# Side-chain choices for a minibinder against a cyanobacterial monooxygenase

The surface this binder covers runs along a helical stretch of the target, across a loop and onto a strand, with hydrophobic side chains in the middle and a mostly acidic rim. The target is an antibiotic biosynthesis monooxygenase from Cyanobacteriota, and the 93-residue minibinder meets it mainly through its fourth helix. All structures and binding changes here come from computer predictions, not measurements.

Target sequence: MNDSLLTIVARIKAKPGMEDRMRQDLLGLLATTRAESGCITFDLLKDINEPTVFVLYENWKDRAALDAHFEQPYVKQVLQAYEETLAEPIEVLSLRKIEPS

Starting binder sequence: GRLSLDEFIDYAAEKLLEEARRNGPVSKETFRYFFDELIEYVKDNPRLARALRKLFEKVMREAGEGPSIRQIYYFVLNVKRVVRLDRERRRRQ

Co-folded model of the target and the binder:
């Protein structure tokens, strides 16, 4: 069973007062993540109504690409920062695009 | 052995990640083994043990055959968060 295109939607809520730090941490991922050979899409979105809520919308060539992403030092640094900035567990949808035949 | 709770969390995370790197998703048996060891550290703290078990069960439901590297990293993050919140709560009492 091979991996197929993998879509991730991650909802990330910052503690009140940590919104700017969370924004900076997540923005810091964009250029390096987009340069990874397995990254197809990596977009940071902000919830229009909830100032503490961010979303990462991602497309990866396969699961191996996502695994390699999580081994990157810049990702590990953001994961560590979540110990201070994250209000609640990150909610993740792992998705496959549905296409017409 | 004689690791602190925090040291055991880091040790177990690394062992789980090593398996995931070699074999793809970690077997549910291996994941449960390390979780059972984690629970032994907190068996005298039922509130914390219940919170940790809830995290473990969520991963077991979502993981298919077993947790991936991403799921292991998020599990460890969540375990550390729950432990820290429990310590903060106890200090306020």
């Amino acid at each position: 069973m091979n991996d197929s295109l993998l879509t991730i939607v991650a909802r990330i809520k910052a503690k009140p007062g940590m919104e700017d730090r969370m924004r900076q941490d997540l923005l810091g991922l964009l250029a390096t993540t987009r340069a990874e050979s397995g990254c197809i899409t990596f977009d940071l979105l902000k919830d229009i109504n909830e100032p503490t809520v961010f979303v990462l919308y991602e497309n990866w060539k396969d699961r191996a690409a996502l695994d390699a992403h999580f081994e990157q030092p810049y990702v590990k640094q953001v994961l560590q920062a979540y110990e201070e900035t994250l209000a609640e567990p990150i909610e993740v949808l792992s998705l496959r695009k549905i296409e017409p035949s | 052995g004689r690791l602190s709770l925090d040291e055991f969390i880091d040790y177990a995370a690394e062992k789980l990640l090593e398996e995931a790197r070699r074999n793809g998703p970690v077997s549910k048996e291996t994941f449960r083994y390390f979780f059972d060891e984690l629970i032994e550290y907190v068996k005298d703290n039922p509130r914390l043990a219940r919170a940790l078990r809830k995290l473990f069960e969520k991963v077991m439901r979502e993981a298919g055959e077993g947790p991936s590297i991403r799921q292991i990293y998020y599990f460890v993050l969540n375990v550390k968060r729950v432990v820290r919140l429990d310590r903060e709560r106890r200090r306020r009492q």

Each trial makes one or more swaps in the parent sequence, meaning the best binder so far, and is compared with it.

## Helix 4 across the target's loop and helices

Following R81V, the binder–target complex shows greatly improved predicted binding. The arginine hydrogen-bonds to the backbone of target A87 and rests against target E88. Valine gives up that bond and nestles among target L86, E88 and P89. Binder L77 also picks up target E83 and L86, although binder Y74 loses target L79. A short hydrophobic side chain probably lets the helix sit more snugly against the loop. R81V joins the parent sequence.

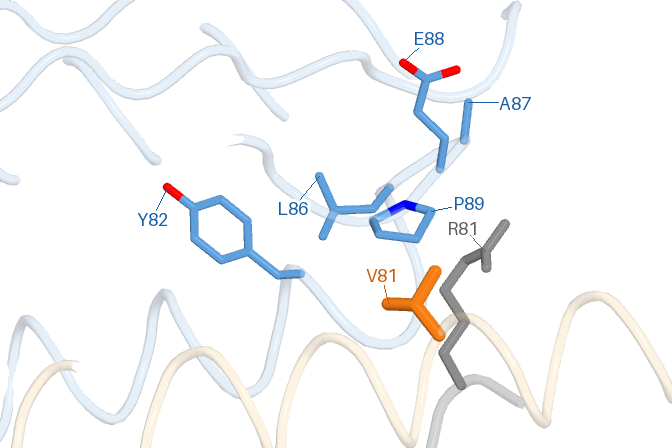
R81V beside target L86, A87, E88 and P89, with the old side chain gray, the new one orange and target residues blue. Dashes in these pictures mark polar contacts in a single prediction; the text follows the consensus of the predictions, so the two can differ.

With S68Q, I69H and R70W, the modelled complex seems about as tightly bound. Binder Q68 turns a glancing contact with target R63 into a hydrogen bond, and binder H69 keeps target D67 while bonding to target E71. The tryptophan reaches target I8 but lacks arginine's hydrogen bond to target S94. The added contacts bring no net benefit, so the parent sequence stays.

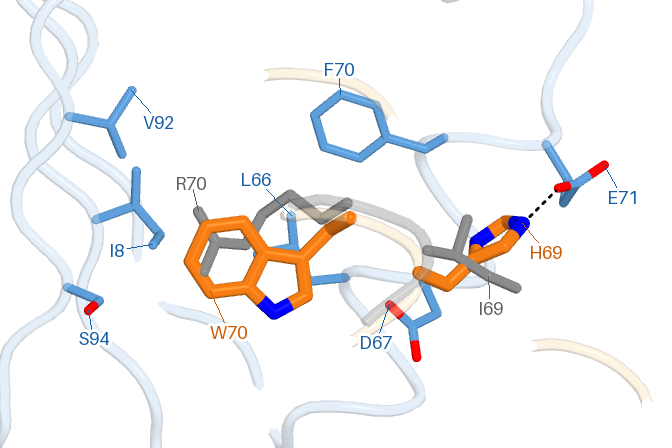
R70W and I69H with target I8, L66, D67, F70, E71 and S94.

With L77I and K80A in place, predicted binding falls sharply. In the parent sequence, binder L77 lies against target Y82, E83 and L86, and binder K80 forms a salt bridge with that same E83. The variant cannot be placed reliably, so its contacts are unknown. Alanine cannot make the bridge, and isoleucine branches closer to the backbone than leucine, so either swap could be responsible. Neither is kept.

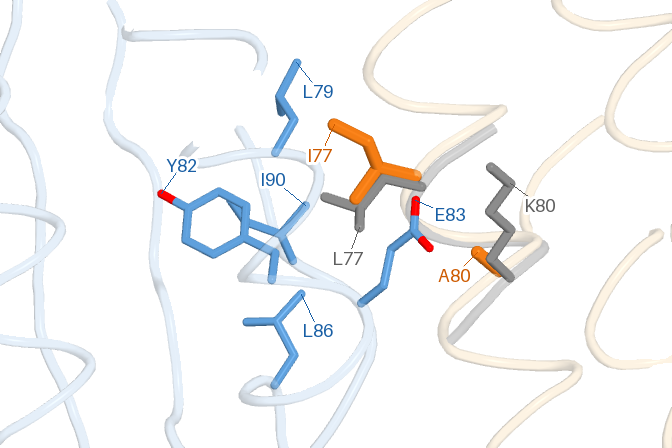
L77I and K80A laid onto the parent sequence's pose, near target Y82, E83 and L86.

## The middle of helix 4 and its neighbours

Following R21Y, K58L and Y73F, the complex shows impaired binding in the model. Binder Y21 hydrogen-bonds to target K76, removing a close pairing of positive charges, but arginine's salt bridge to target E71 is gone. Binder F73 still covers target F70 and L79, yet has no hydroxyl to offer E71. K58L drops a faint contact with target V92. Depriving target E71 of polar partners is a plausible cause, though the swaps are not separated. All are discarded.

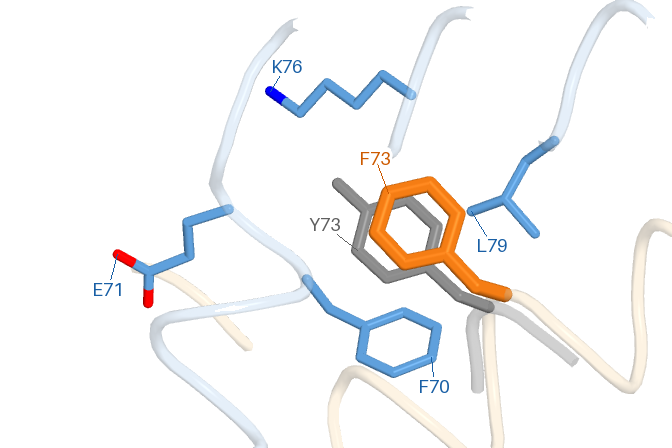
Y73F among target F70, E71, K76 and L79.

With L77E, the predicted complex seems far more loosely bound. No dependable arrangement of the two chains emerges. Leucine's place beside target Y82, E83 and L86 looks unsuitable for glutamate, which would have to shed water against hydrophobic side chains while sitting next to another negative charge. The parent sequence keeps its leucine.

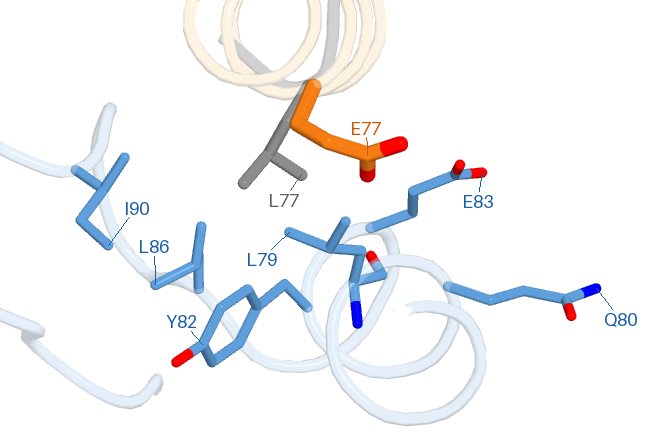
L77E laid onto the parent sequence's pose, with target L79, Y82, E83, L86 and I90.

With S68A and Y74I in place, computed binding rises. Isoleucine keeps tyrosine's contacts with target F70 and V92 but no longer reaches target I90, while the alanine only grazes target D67. Nearby, binder I69 meets target E71, and binder R70 trades its hydrogen bond to target S94 for a salt bridge with D67. The smaller side chain at binder position 74 may let this end of the helix settle better, although this trial alone cannot assign credit. Both swaps are carried forward.

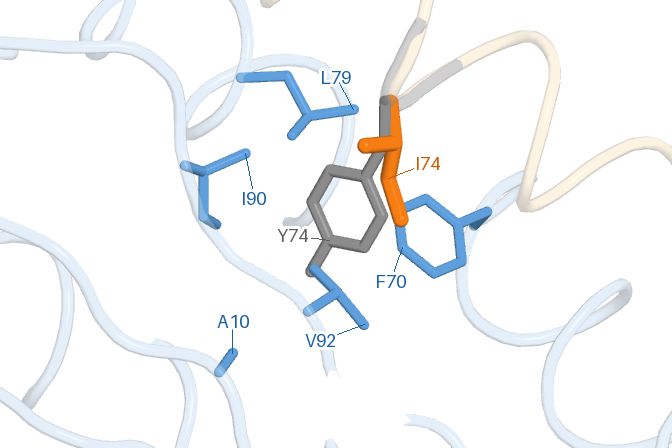
Y74I facing target A10, F70, L79, I90 and V92.

Following K80N and V82F, the complex shows weaker predicted binding. Asparagine still touches target E83, but a neutral hydrogen bond replaces lysine's salt bridge. Phenylalanine leans on target P89 just as valine does, finding no new partner. Losing the charge pair is a reasonable explanation, but binder L55 also loses contact with P89, so the bulky ring may contribute. The parent sequence is unchanged.

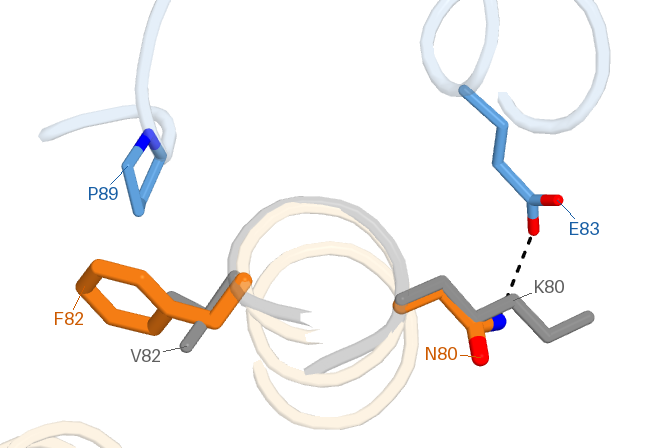
K80N and V82F next to target E83 and P89.

## The start of helix 4 and the side facing the target's strand

With P25Y, F34Y and R70H, the overall complex seems more tightly bound in the prediction. Histidine preserves arginine's packing against target R63, L66 and F70, and hydrogen-bonds to target D67 in place of the salt bridge. Being mostly neutral, it probably relieves repulsion from R63, which now contacts binder A68 and the backbone of binder G24. Binder I69 adds a backbone hydrogen bond with D67. Neither new tyrosine touches the target consistently, though they could act through the binder's fold. All three swaps enter the parent sequence.

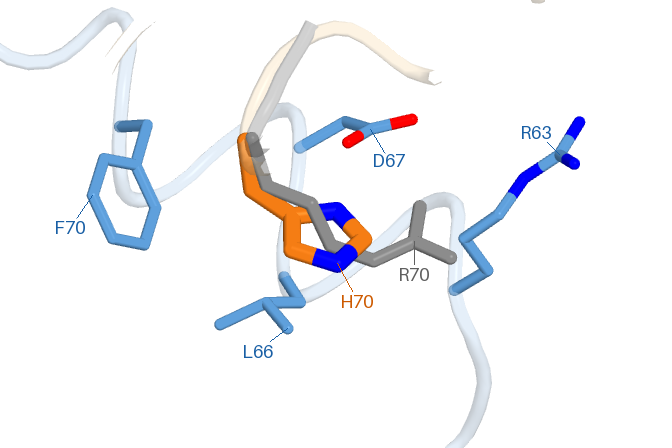
R70H with target R63, L66, D67 and F70.

With K15R and N78D in place, modelled binding falls steeply. Binder position 15 has no lasting target contact with either side chain. Aspartate, like asparagine, touches target P89 and is modelled with a hydrogen bond to the backbone of target I90, so the local contacts explain little. Farther away, binder G24 and A68 let go of target R63. A new negative charge near target E88 and E91 may be the trouble. Both swaps are dropped.

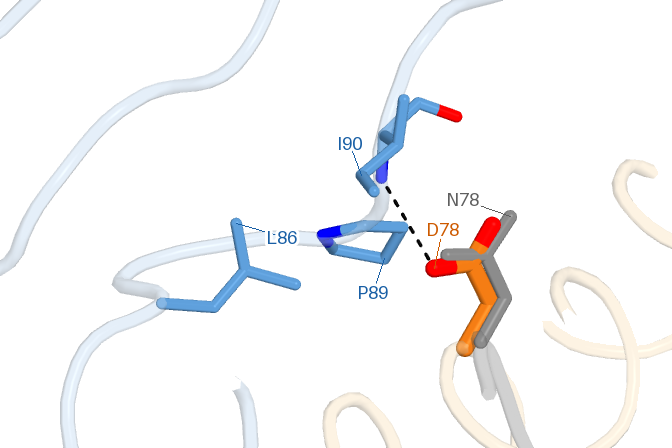
N78D beside target L86, P89 and I90.

Following I74M, the complex shows essentially unchanged predicted binding. Methionine retains target F70 and V92 and extends to target I90, which binder L77 now touches too. This hydrophobic patch appears to accept either a branched or a flexible nonpolar side chain, without rewarding extra reach. Isoleucine stays.

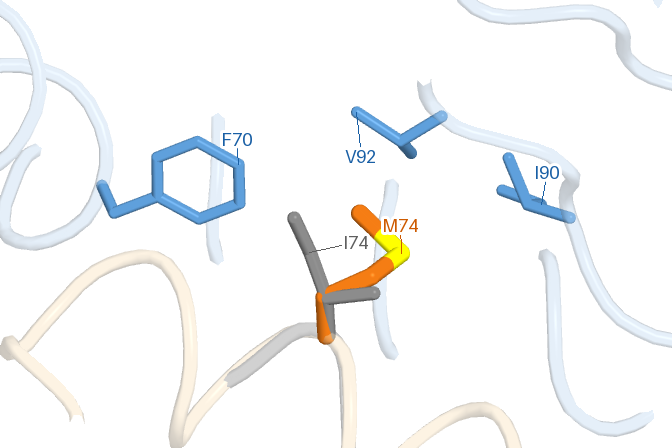
I74M against target F70, I90 and V92.

With I74R and E88W, the computed complex seems much more loosely bound. Arginine loses isoleucine's contact with target F70 and only skims target V92. Replacing binder E88 removes its salt bridge to target K15, and the tryptophan finds no stable partner. Binder L77 and V81 each lose some packing as well. A charge in the hydrophobic patch is the likelier cause, but the swaps are tested together, and neither is retained.

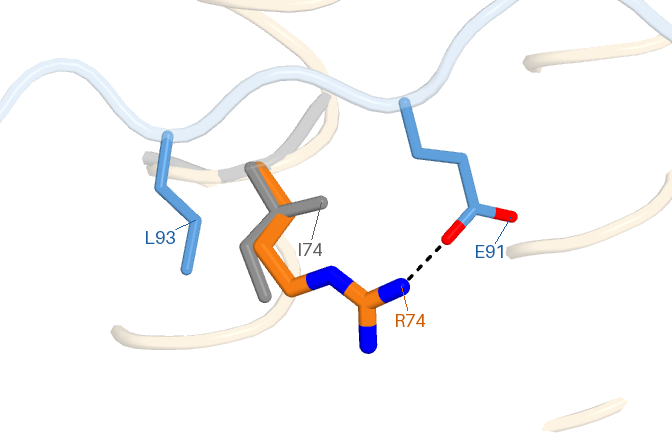
I74R with the old binder laid onto the new pose, near target E91 and L93.

## The rim of the interface

With V82M in place, predicted binding stays level. Both side chains rest on target P89, and the only addition is binder R84 touching target E83. Valine apparently supplies what this edge position needs, and it remains in the parent sequence.

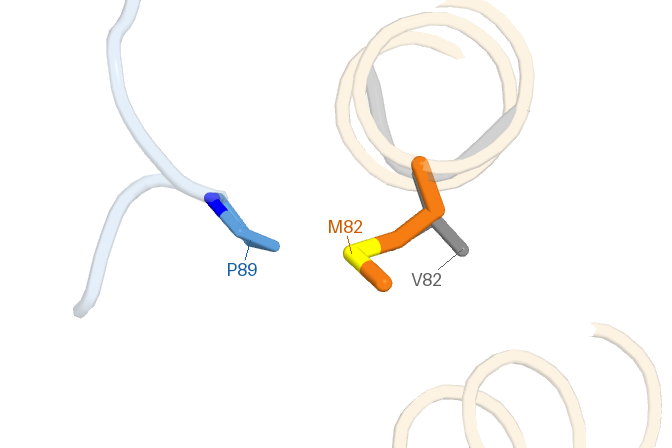
V82M alongside target P89.

Following A68M and V82W, the modelled complex shows about the same binding. Methionine spans target R63 and D67, where alanine touches only R63, but binder G24 and H70 lose their contacts with that arginine. Tryptophan simply takes over valine's contact with target P89. Its tolerance here suggests that bulk alone does not explain the earlier K80N and V82F result. Neither swap is adopted.

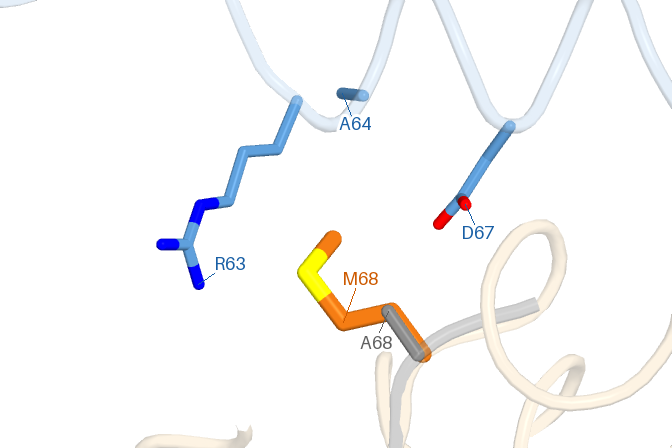
A68M near target R63, A64 and D67.

With A68R, I74M and R84M, the complex seems just as tightly bound in the model. Binder R68 gains a salt bridge to target D67 but sits close to the positive target R63. Binder M74 again reaches target I90. Binder M84 gives up arginine's hydrogen bonds to the backbone of target E83 and L86, while removing a like charge near target K15. Gains and losses may cancel, or each may be small. The parent sequence stands.

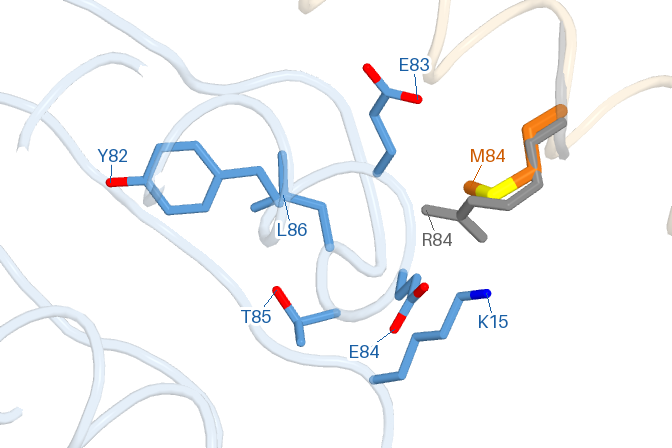
R84M with target K15, E83, E84 and L86.

## Polar contacts on either side of the hydrophobic patch

With N78D in place on its own, expected binding falls sharply. Asparagine's contacts with target P89 and the I90 backbone give way to a complex too uncertain to interpret. The aspartate is therefore enough for a large predicted loss without K15R. Asparagine can donate a hydrogen bond to a backbone carbonyl, whereas a charged aspartate side chain cannot and may also be repelled by the acidic loop. Binder N78 stays.

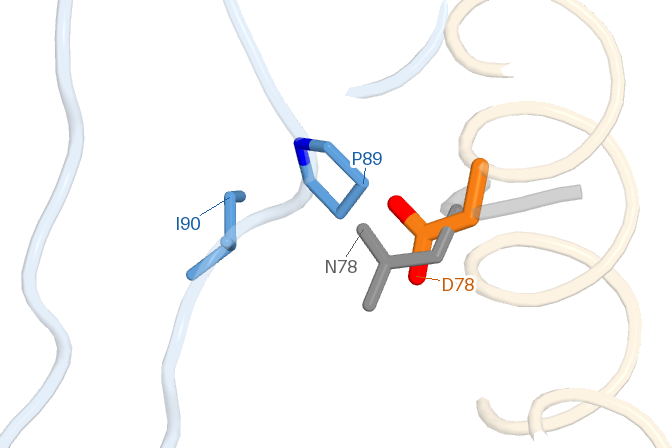
N78D next to target P89 and I90.

Following A68S, the complex shows no real change in computed binding. Serine keeps the contact with target R63 and adds a hydrogen bond to target D67, while binder G24 loses its bond to R63. Since this restores the starting residue, it suggests that Y74I drives the earlier gain from S68A and Y74I, although the surrounding sequence now differs. Alanine is retained.

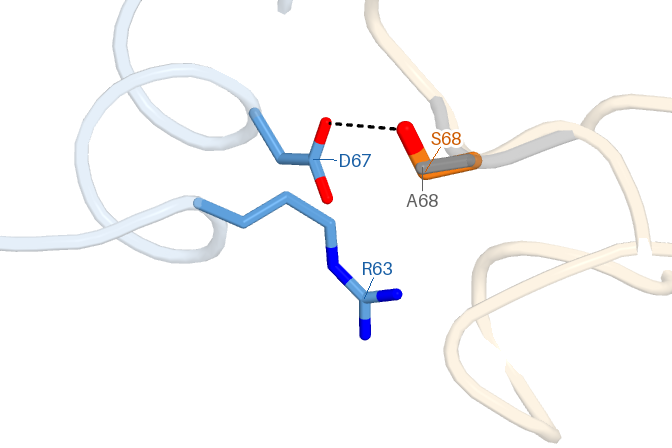
A68S beside target R63 and D67.

With N78S and E88A, the predicted complex seems about as tightly bound. Serine still touches target P89 but lacks the hydrogen bond to the target I90 backbone. Alanine removes the salt bridge to target K15, and binder I74 slips off target V92. Neither polar link looks essential, which points to charge as the problem with N78D and adds to the suspicion of I74R in its pairing with E88W. These swaps are not carried forward.

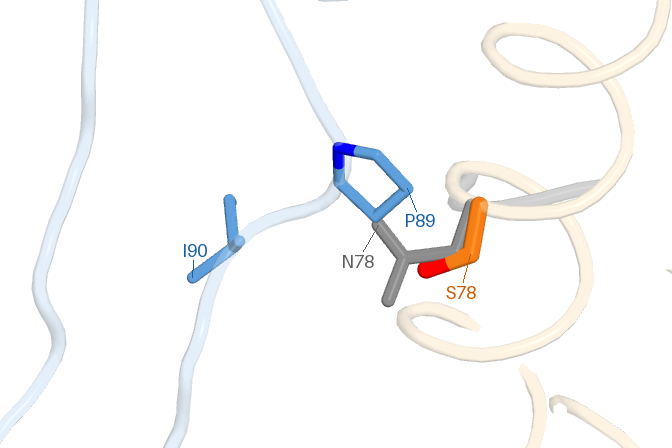
N78S with target P89 and I90.

With H70Y and N78L in place, modelled binding falls a long way. Tyrosine keeps target F70 but exchanges histidine's contacts with target R63, L66 and D67 for target I90 and V92. Leucine loses asparagine's hold on the target loop, and binder I74 and L77 both shed packing contacts. The helix appears to be unseated, though either swap could be the cause. Both are rejected.

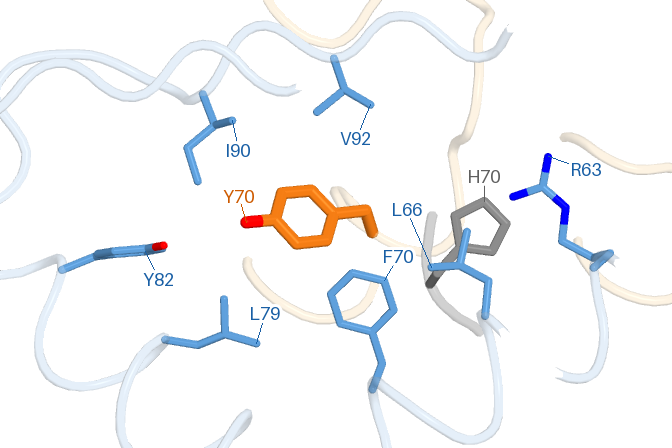
H70Y with target R63, L66, F70, I90 and V92.

## The whole interface

The best design combines P25Y, F34Y, S68A, R70H, Y74I and R81V. It is predicted to bind far better than the starting sequence, and its interface is modelled with confidence.

Final binder sequence: GRLSLDEFIDYAAEKLLEEARRNGYVSKETFRYYFDELIEYVKDNPRLARALRKLFEKVMREAGEGPAIHQIYIFVLNVKVVVRLDRERRRRQ

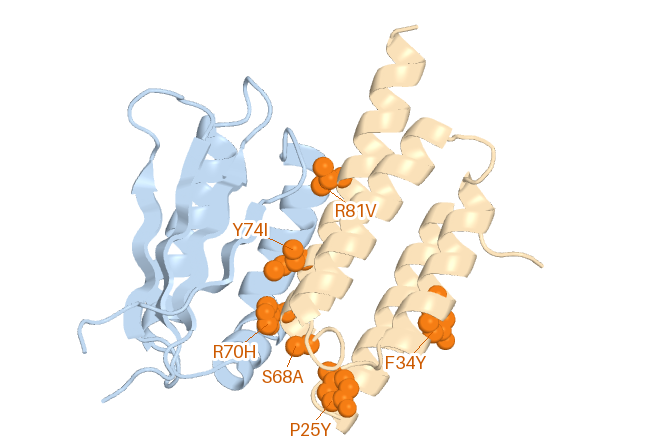
The final complex, with the target pale blue, the binder pale orange and side chains that differ from the start as orange spheres.

The predictions favor a helix with a compact hydrophobic face: isoleucine or methionine at binder position 74 against target F70 and V92, leucine at 77 against target Y82 and L86, and valine at 81 against the target loop around P89. Valine in place of arginine at 81 is the clearest gain from a single swap.

Around that face, they favor polar groups matched to the rim. Binder H70 suits the space beside target R63 and D67, binder R21 and Y73 pair with target E71, and binder K80 pairs with target E83, though all these preferences rest on combined swaps. Binder position 78 does best with a small, neutral, polar side chain such as asparagine or serine. Binder positions 68 and 82 accept several sizes, with no evident reward for bulk.

The swaps to avoid, according to these predictions, are above all acidic residues at binder positions 77 and 78, and probably arginine at 74. The pairs L77I with K80A and H70Y with N78L also fare very poorly. Extra contacts alone often change nothing, so the favored design keeps the central face uncharged and closely fitted, with charged side chains meeting their opposites at the rim.